The target was the large ribosomal subunit protein uL14 from an unclassified member of the Mycoplasmatales. Its binding site lay across several β-strands and their neighboring loops, a surface of mixed hydrophobic and charged side chains.

Target sequence: MFQNESRLLVVDNSGAKELLVIRCLGGSNRKFSRIGDRVIATVKKAKPHGNTEKGEIVMALIIASKKGLCRPNSSFINFSKNCAILIRKEERRKKDKGQPFRPIGTVISVPVLREFKEWGYGEKFFEKVNDLVWI

The starting binder was a 67-residue miniprotein that faced this site with two helices: DDDDDEIVDELVEYFFFIIDVLVRYVARRRGLSPRRARRLRRRLQRIAYEIAEEFREDLRRRRRRQQ

This is the structural model for those sequences.
Amino acid sequence: MFQNESRLLVVDNSGAKELLVIRCLGGSNRKFSRIGDRVIATVKKAKPHGNTEKGEIVMALIIASKKGLCRPNSSFINFSKNCAILIRKEERRKKDKGQPFRPIGTVISVPVLREFKEWGYGEKFFEKVNDLVWI
Amino acid sequence: DDDDDEIVDELVEYFFFIIDVLVRYVARRRGLSPRRARRLRRRLQRIAYEIAEEFREDLRRRRRRQQ
Repeated sequence: MFQNESRLLVVDNSGAKELLVIRCLGGSNRKFSRIGDRVIATVKKAKPHGNTEKGEIVMALIIASKKGLCRPNSSFINFSKNCAILIRKEERRKKDKGQPFRPIGTVISVPVLREFKEWGYGEKFFEKVNDLVWI
Repeated sequence: DDDDDEIVDELVEYFFFIIDVLVRYVARRRGLSPRRARRLRRRLQRIAYEIAEEFREDLRRRRRRQQ
């Protein structure tokens, strides 16, 4: 379901409500995105007077999927909805070992898979997100 | 695995980072309002994304010709 033109519900407080995927990032055979993938998307719905507006091109991280089957040899992961958060690339100022990205928002309204720590989206990536729930 | 797609995807991520830095610099130097700076950033990001996708298609055309 995460092909180009897939819709994603935004579950952070960045100002966007709904995204349309236009490109799955991360290299070869990226006709669809999975949980943990970054995407380029357009904002289809946004809150009024926010820092994000309809039609804006944004970068997002997929954090939940209805059919988001990510199979690194042991796990099947399934959610009720297809969800994402908005991210931006950050300059490395210190010896960060994680991914050089940060969430734009400070609140994520769904639990986050513990696997994100292994993918480089660990405690430092989420450090400004309040009351994060891990599962 | 297609190394060309990975290179282009990384290029897009760096374009967005560089545009953010550039827009902050220009906004400071020219006294752009926050609203105008956001509009400039959005325009540049769309242009950069379109350029990257044109580059991706050019690489795919070259690869098809070599096969």

Nothing described here was measured; every structure and every outcome was a computational prediction. Each mutant was built on the best design so far, the incumbent, and compared with it.

The first mutant carried Asp9Asn and Arg39Ala. Asp9, in the binder's first helix, had formed a salt bridge with target Arg23, rested on Leu25 and hydrogen-bonded to the backbone of Gly26 and Gly27. Arg39, in the second helix, had no steady contact. The pair was computed to be favorable and became the incumbent. Asn9 kept only the Leu25 contact, Ala39 made none, and binder Glu53 took up a salt bridge with target Arg23. That exchange of partners may have compensated for the charge removed at position 9.

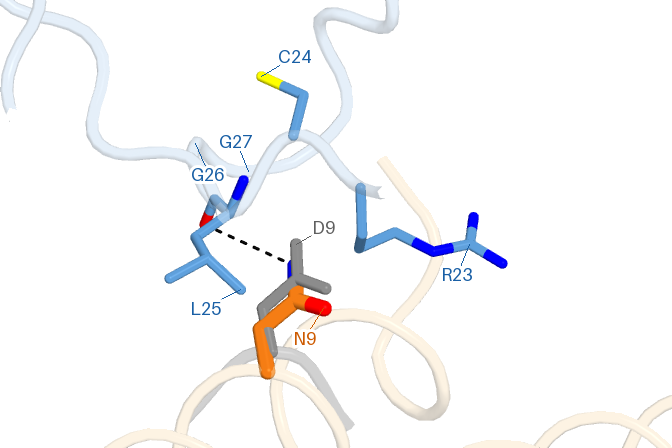
Asp9Asn beside target Arg23, Leu25, Gly26 and Gly27, with the old side chain in gray, the new one in orange and target residues in blue. Dashes in these pictures mark polar contacts in a single prediction; some don't hold up in repeat predictions, and the text doesn't count them.

Asp1Gln and Glu53Lys were then introduced together. Asp1, at the binder's tip, had no regular partner, whereas binder Glu53 held the bridge to target Arg23. The result was predicted to be severely damaging, and no reliable binding arrangement emerged. A likely cause was that lysine set a positive charge against the arginine, near which binder Arg56 and Arg60 already lay.

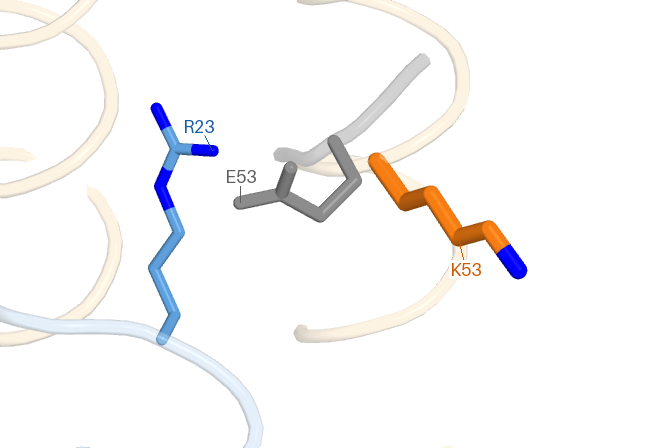
Binder Glu53Lys and target Arg23.

Another mutant combined Phe16Arg, Arg46Phe and Arg56Tyr. Phe16 had covered target Ile40, Ile57 and Met59, Arg46 had lain against Ile57, and Arg56 had touched Arg23 despite their like charges. This set was computed to be highly unfavorable, leaving the binder's position uncertain. Burying a charge on a hydrophobic patch is costly, which made Arg16 the chief suspect, although the other replacements could have contributed.

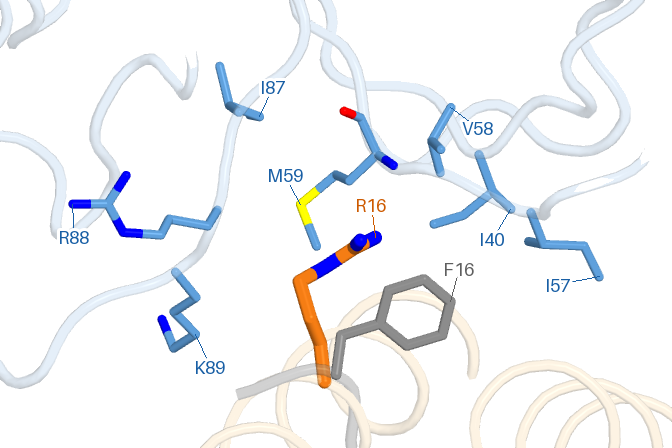
Phe16Arg, superimposed on the incumbent's pose, near target Ile40, Ile57 and Met59.

Phe17Leu, Arg29Gln and Tyr49Phe came next. Phe17 had packed against target Lys89, Glu90 and Glu91, and Tyr49 against Ile22, Arg23, Ile40 and Ile57; Arg29 had no lasting contact. The combination was predicted to be advantageous and was carried forward. Leu17 and Phe49 kept their predecessors' partners, and Gln29 stayed free. Elsewhere, binder Asp2 and Asp5 reached target Ser28, and binder Glu13 met Lys89. A ring without a hydroxyl may have suited the isoleucines better, but no replacement was tested alone.

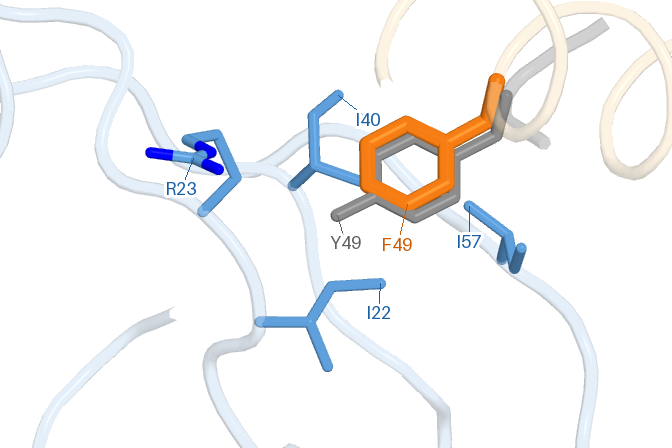
Tyr49Phe among target Ile22, Arg23, Ile40 and Ile57.

Aromatic side chains entered with Asp1Tyr, Asn9Tyr and Glu13Trp. Asp1 had grazed target Ser28, and Asn9 had touched Leu25 and hydrogen-bonded to its backbone. Glu13 had lain against target Leu25, Met59, Lys89 and Phe101 while pairing with target Arg38. The mutant was predicted to be very damaging and could not be placed with confidence. Large rings on successive helical turns probably crowded the interface, and tryptophan could not supply the salt bridge.

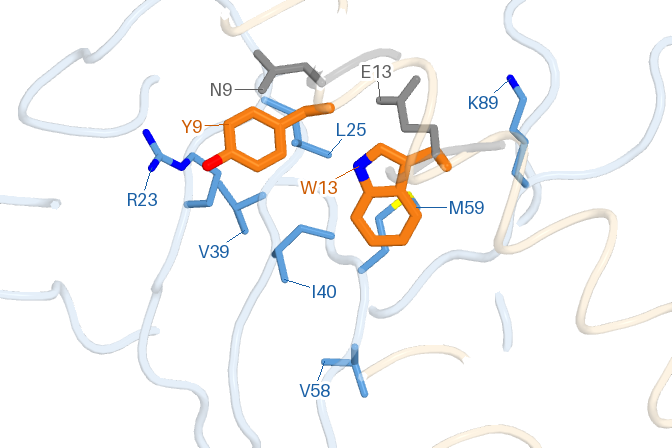
Glu13Trp and Asn9Tyr, overlaid on the incumbent's pose, with target Arg23, Leu25, Ile40, Met59 and Lys89.

In the following mutant, Asp1Asn accompanied Phe16Tyr and Glu53Asn. These altered the binder's light touch on target Ser28, its ring over Ile40, Ile57 and Met59, and its bridge to Arg23. Together they were computed to be strongly unfavorable, again without a dependable pose. Either a hydroxyl on the hydrophobic patch or the loss of the acid at binder position 53 could have been responsible.

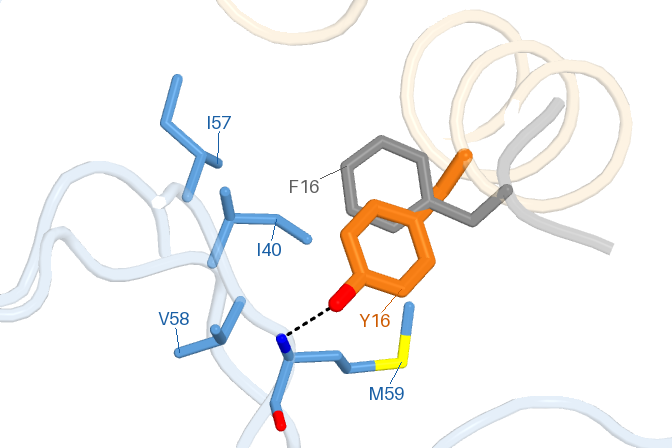
Phe16Tyr with target Ile40, Ile57, Val58 and Met59.

Glu6Ala, Gln45Val and Phe55Leu were tested as a group. Of the old residues, only Gln45 had reached the target, brushing Ile57. This mutant was computed to be favorable and succeeded the incumbent. Val45 packed against Ile57 and binder Phe16 gained target Val58, while Ala6 and Leu55 made no steady contact. The contacts with target Ser28 and the hydrogen bond from Asn9 disappeared. Better hydrophobic coverage of Ile57 was a plausible reason for the gain, though effects on the binder's own fold could not be excluded.

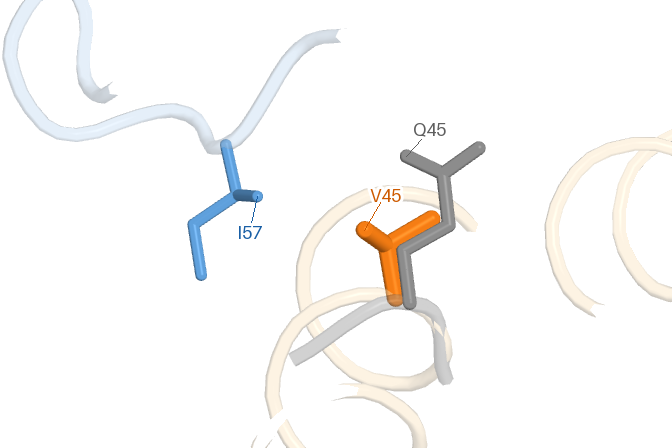
Gln45Val beside target Ile57.

Leu17Val was then paired with Arg41Gln. Leu17 had rested on target Lys89, Glu90 and Glu91, and Arg41 had formed a salt bridge with target Glu56. The prediction was that the pair would be very damaging. The binder shifted: Val17 touched Lys89 and Phe101, while Gln41 lay on Ile57 and hydrogen-bonded to its backbone. Binder Val12 moved from Ile40 to Arg23 and Leu25, and Tyr14 lost Lys89. The shorter valine and the missing bridge may both have let the helices slip.

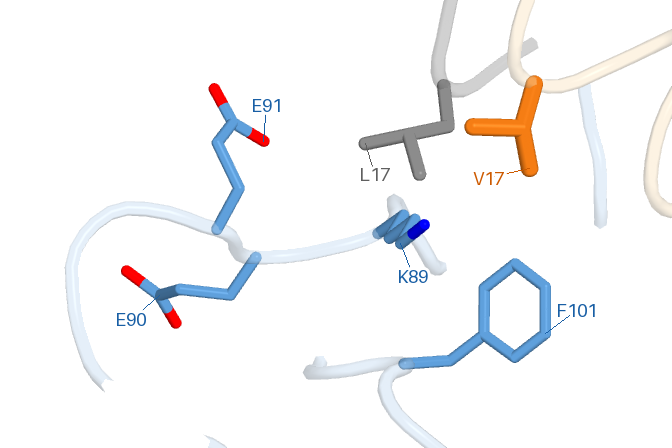
Leu17Val with target Lys89, Glu90, Glu91 and Phe101.

Arg38Thr and Arg41Glu replaced two arginines in the binder's second helix, the former lying against target Asn51 and the latter paired with target Glu56. The changes were computed to be highly unfavorable. Neither new side chain held a contact, although binder Arg42 gained a bridge to Glu56 and a hydrogen bond to the Asn51 backbone. Removing positive charge and adding an acid probably made this stretch a poor match for the acidic surface opposite.

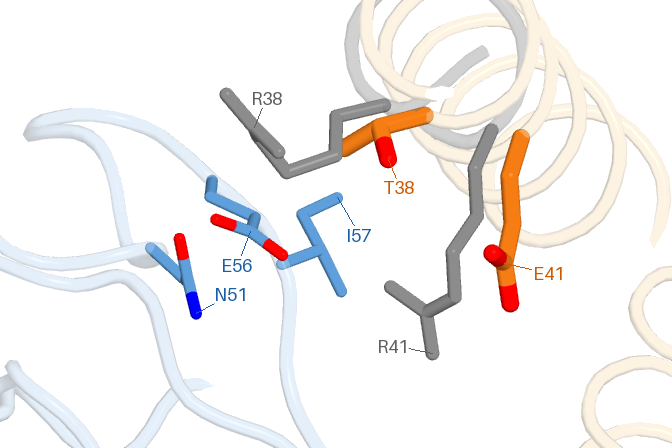
Binder Arg41Glu and Arg38Thr near target Asn51, Glu56 and Ile57.

A further mutant contained Asp5Ser and Arg42Lys. Asp5 had no steady partner by this stage, while Arg42 packed against target Glu53 and Glu56 and formed a salt bridge with the former. The pair was predicted to be damaging, though less so than the preceding one. Ser5 stayed free, Lys42 kept the bridge and the Glu56 contact, and binder Arg38 lost Asn51. Arginine's broad, flat head may have fitted this edge better than lysine's amine, but the contacts changed too little to settle the matter.

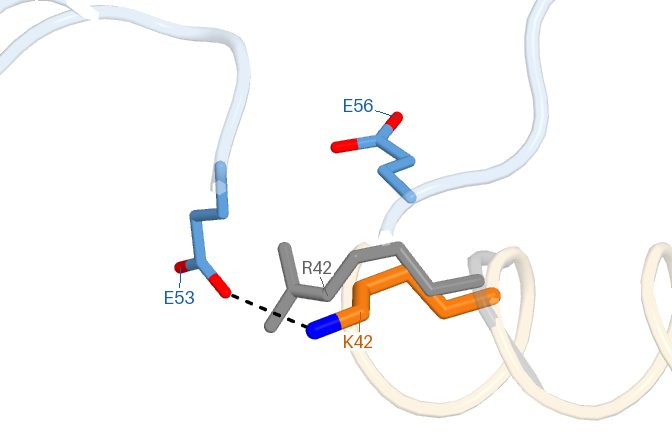
Arg42Lys facing target Glu53 and Glu56.

Glu13Val and Phe16Leu altered the middle of the first helix. Glu13 had touched target Leu25 and Phe101 and bridged to target Arg38; Phe16 had covered Ile40, Val58 and Met59. This mutant was computed to be strongly unfavorable. Val13 met Met59, Lys89 and Phe101 but offered no salt bridge, Leu16 only skimmed Ile40 and Met59, and binder Val12 lost Ile40. New polar contacts from binder Arg38 and Arg41 apparently could not offset the lost charge pair and the thinner packing.

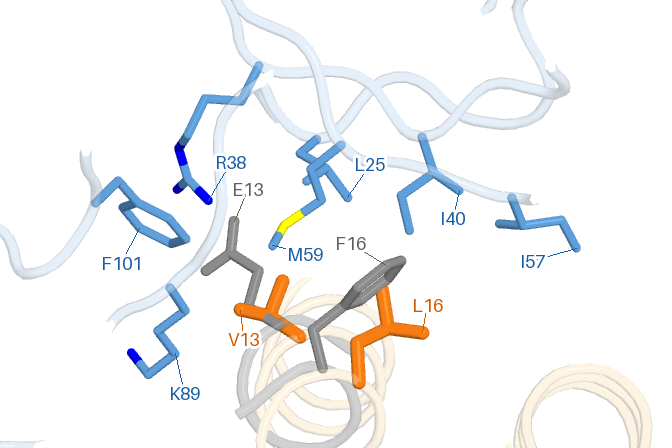
Glu13Val and Phe16Leu with target Leu25, Arg38, Ile40, Met59 and Phe101.

Glu13Leu, Arg42His and Glu53Arg each replaced a binder residue engaged in a salt bridge, with target Arg38, Glu53 and Arg23, respectively. Their joint effect was predicted to be severely damaging, and no trustworthy complex was obtained. Leucine and a mostly neutral histidine were unlikely to sustain those pairings, and the new arginine would have repelled target Arg23.

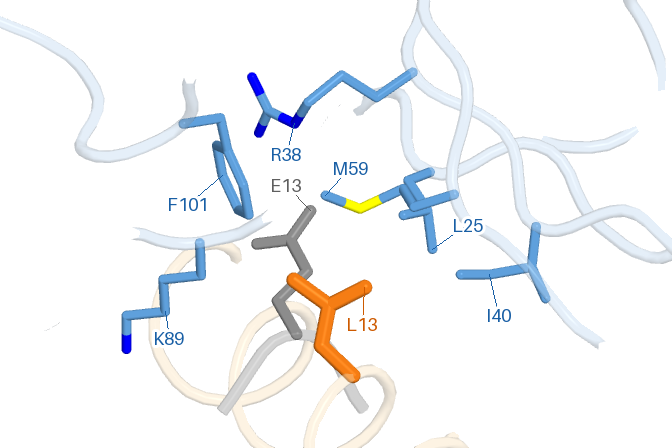
Glu13Leu near target Leu25, Arg38, Met59 and Phe101.

Serine was introduced at two positions by Asp1Ser and Asn9Ser. Asp1 now had no consistent contact, and Asn9 lay against target Leu25. The mutant was computed to be unfavorable. Ser9 still touched Leu25 and Ser1 remained free, so the contacts did not explain the decline.

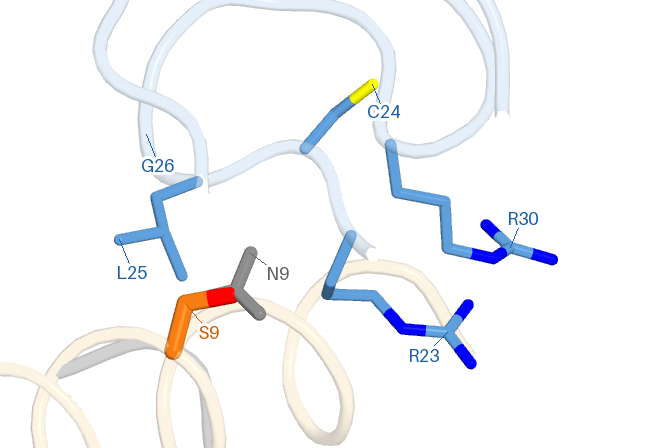
Asn9Ser beside target Arg23, Leu25 and Gly26.

Glu13Gln was combined with Leu17Val, changing the partner of target Arg38 and the side chain resting on Lys89, Glu90 and Glu91. These replacements were predicted to be highly damaging, with no well-defined placement of the binder. Glutamine has nearly the shape of glutamate, which suggested that the charge mattered. However, Val17 had already appeared in a poor mutant without any change at position 13, and it could have accounted for much of the loss.

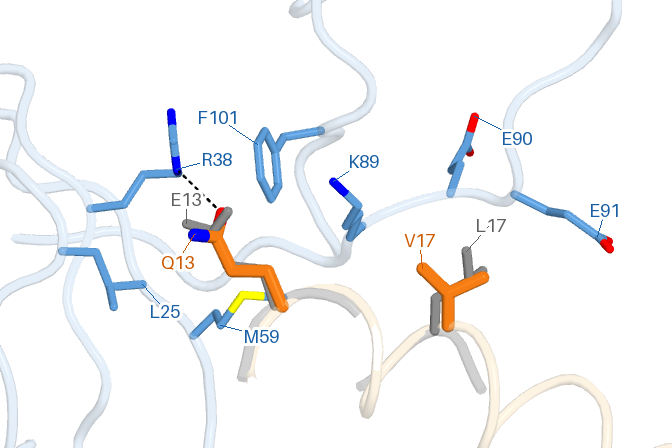
Glu13Gln and Leu17Val with target Arg38, Lys89, Glu90, Glu91 and Phe101.

Another set of binder replacements comprised Glu13Gly, Arg38Lys and Arg56Met. Glu13 had paired with target Arg38 beside Leu25 and Phe101, binder Arg38 had touched Asn51, and Arg56 had lain against Arg23. The outcome was computed to be very unfavorable, and the pose was unresolved. Glycine removed both the charge and the packing at position 13 and tends to weaken helices, probably outweighing any relief of repulsion at position 56.

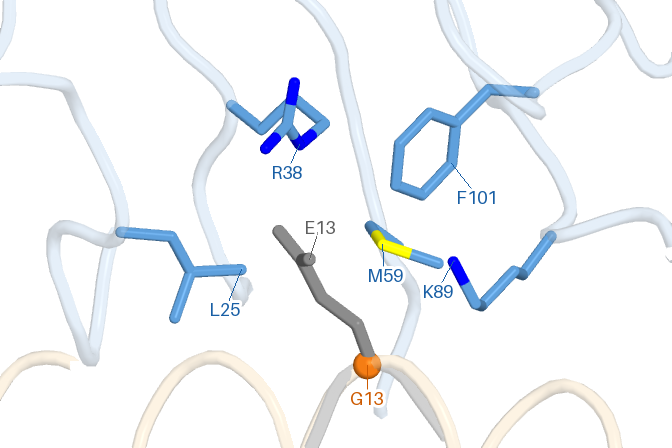
Glu13Gly, placed on the incumbent's pose, with target Leu25, Arg38, Met59, Lys89 and Phe101.

Asp3Glu and Val12Thr were made together. Asp3 had no steady contact, and Val12 packed against target Ile40. The pair was predicted to be advantageous and became the incumbent. Glu3 stayed free, and Thr12, similar to valine in shape, kept Ile40. Binder Glu13 regained Met59, and Phe16 exchanged Val58 for Ile57. Slightly altered seating, or glutamate's greater helix propensity, might have helped, but the contacts gave no clear explanation.

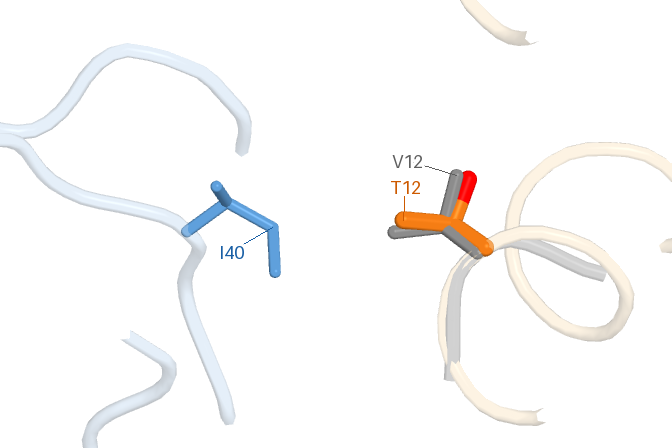
Val12Thr against target Ile40.

This last mutant was the best design overall, computed to be far more favorable than the start and to have a confidently modelled interface. It carried Asp3Glu, Glu6Ala, Asp9Asn, Val12Thr, Phe17Leu, Arg29Gln, Arg39Ala, Gln45Val, Tyr49Phe and Phe55Leu.

Its sequence was: DDEDDAIVNELTEYFFLIIDVLVRYVARQRGLSPRRARALRRRLVRIAFEIAEELREDLRRRRRRQQ

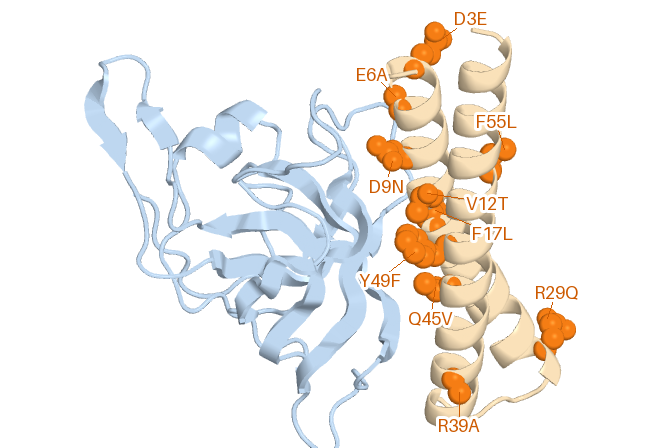
The final complex, with the target in pale blue, the binder in pale orange and side chains differing from the start as orange spheres.

Because replacements always came in groups, the preferences of individual positions remained inferences. The predictions favored a hydrophobic center, with binder Phe16, Val45 and Phe49 together covering target Ile22, Ile40, Ile57 and Met59, and Thr12 adjoining Ile40. On the flanks they favored asparagine at position 9 against target Leu25, and leucine at 17 against Lys89 and Glu90. Around this center they favored complementary charges: glutamates at binder positions 13 and 53 for target Arg38 and Arg23, and arginines at 38, 41 and 42 toward target Asn51, Glu53 and Glu56, although Arg41 held no steady contact in the final model.

The changes to avoid were those found in the mutants predicted to fare worst: losing either binder glutamate, putting a charged, more polar or smaller residue at 16, shortening Leu17 to valine, adding bulky rings at 9 and 13, and stripping positive charge from the stretch facing the target's acidic edge.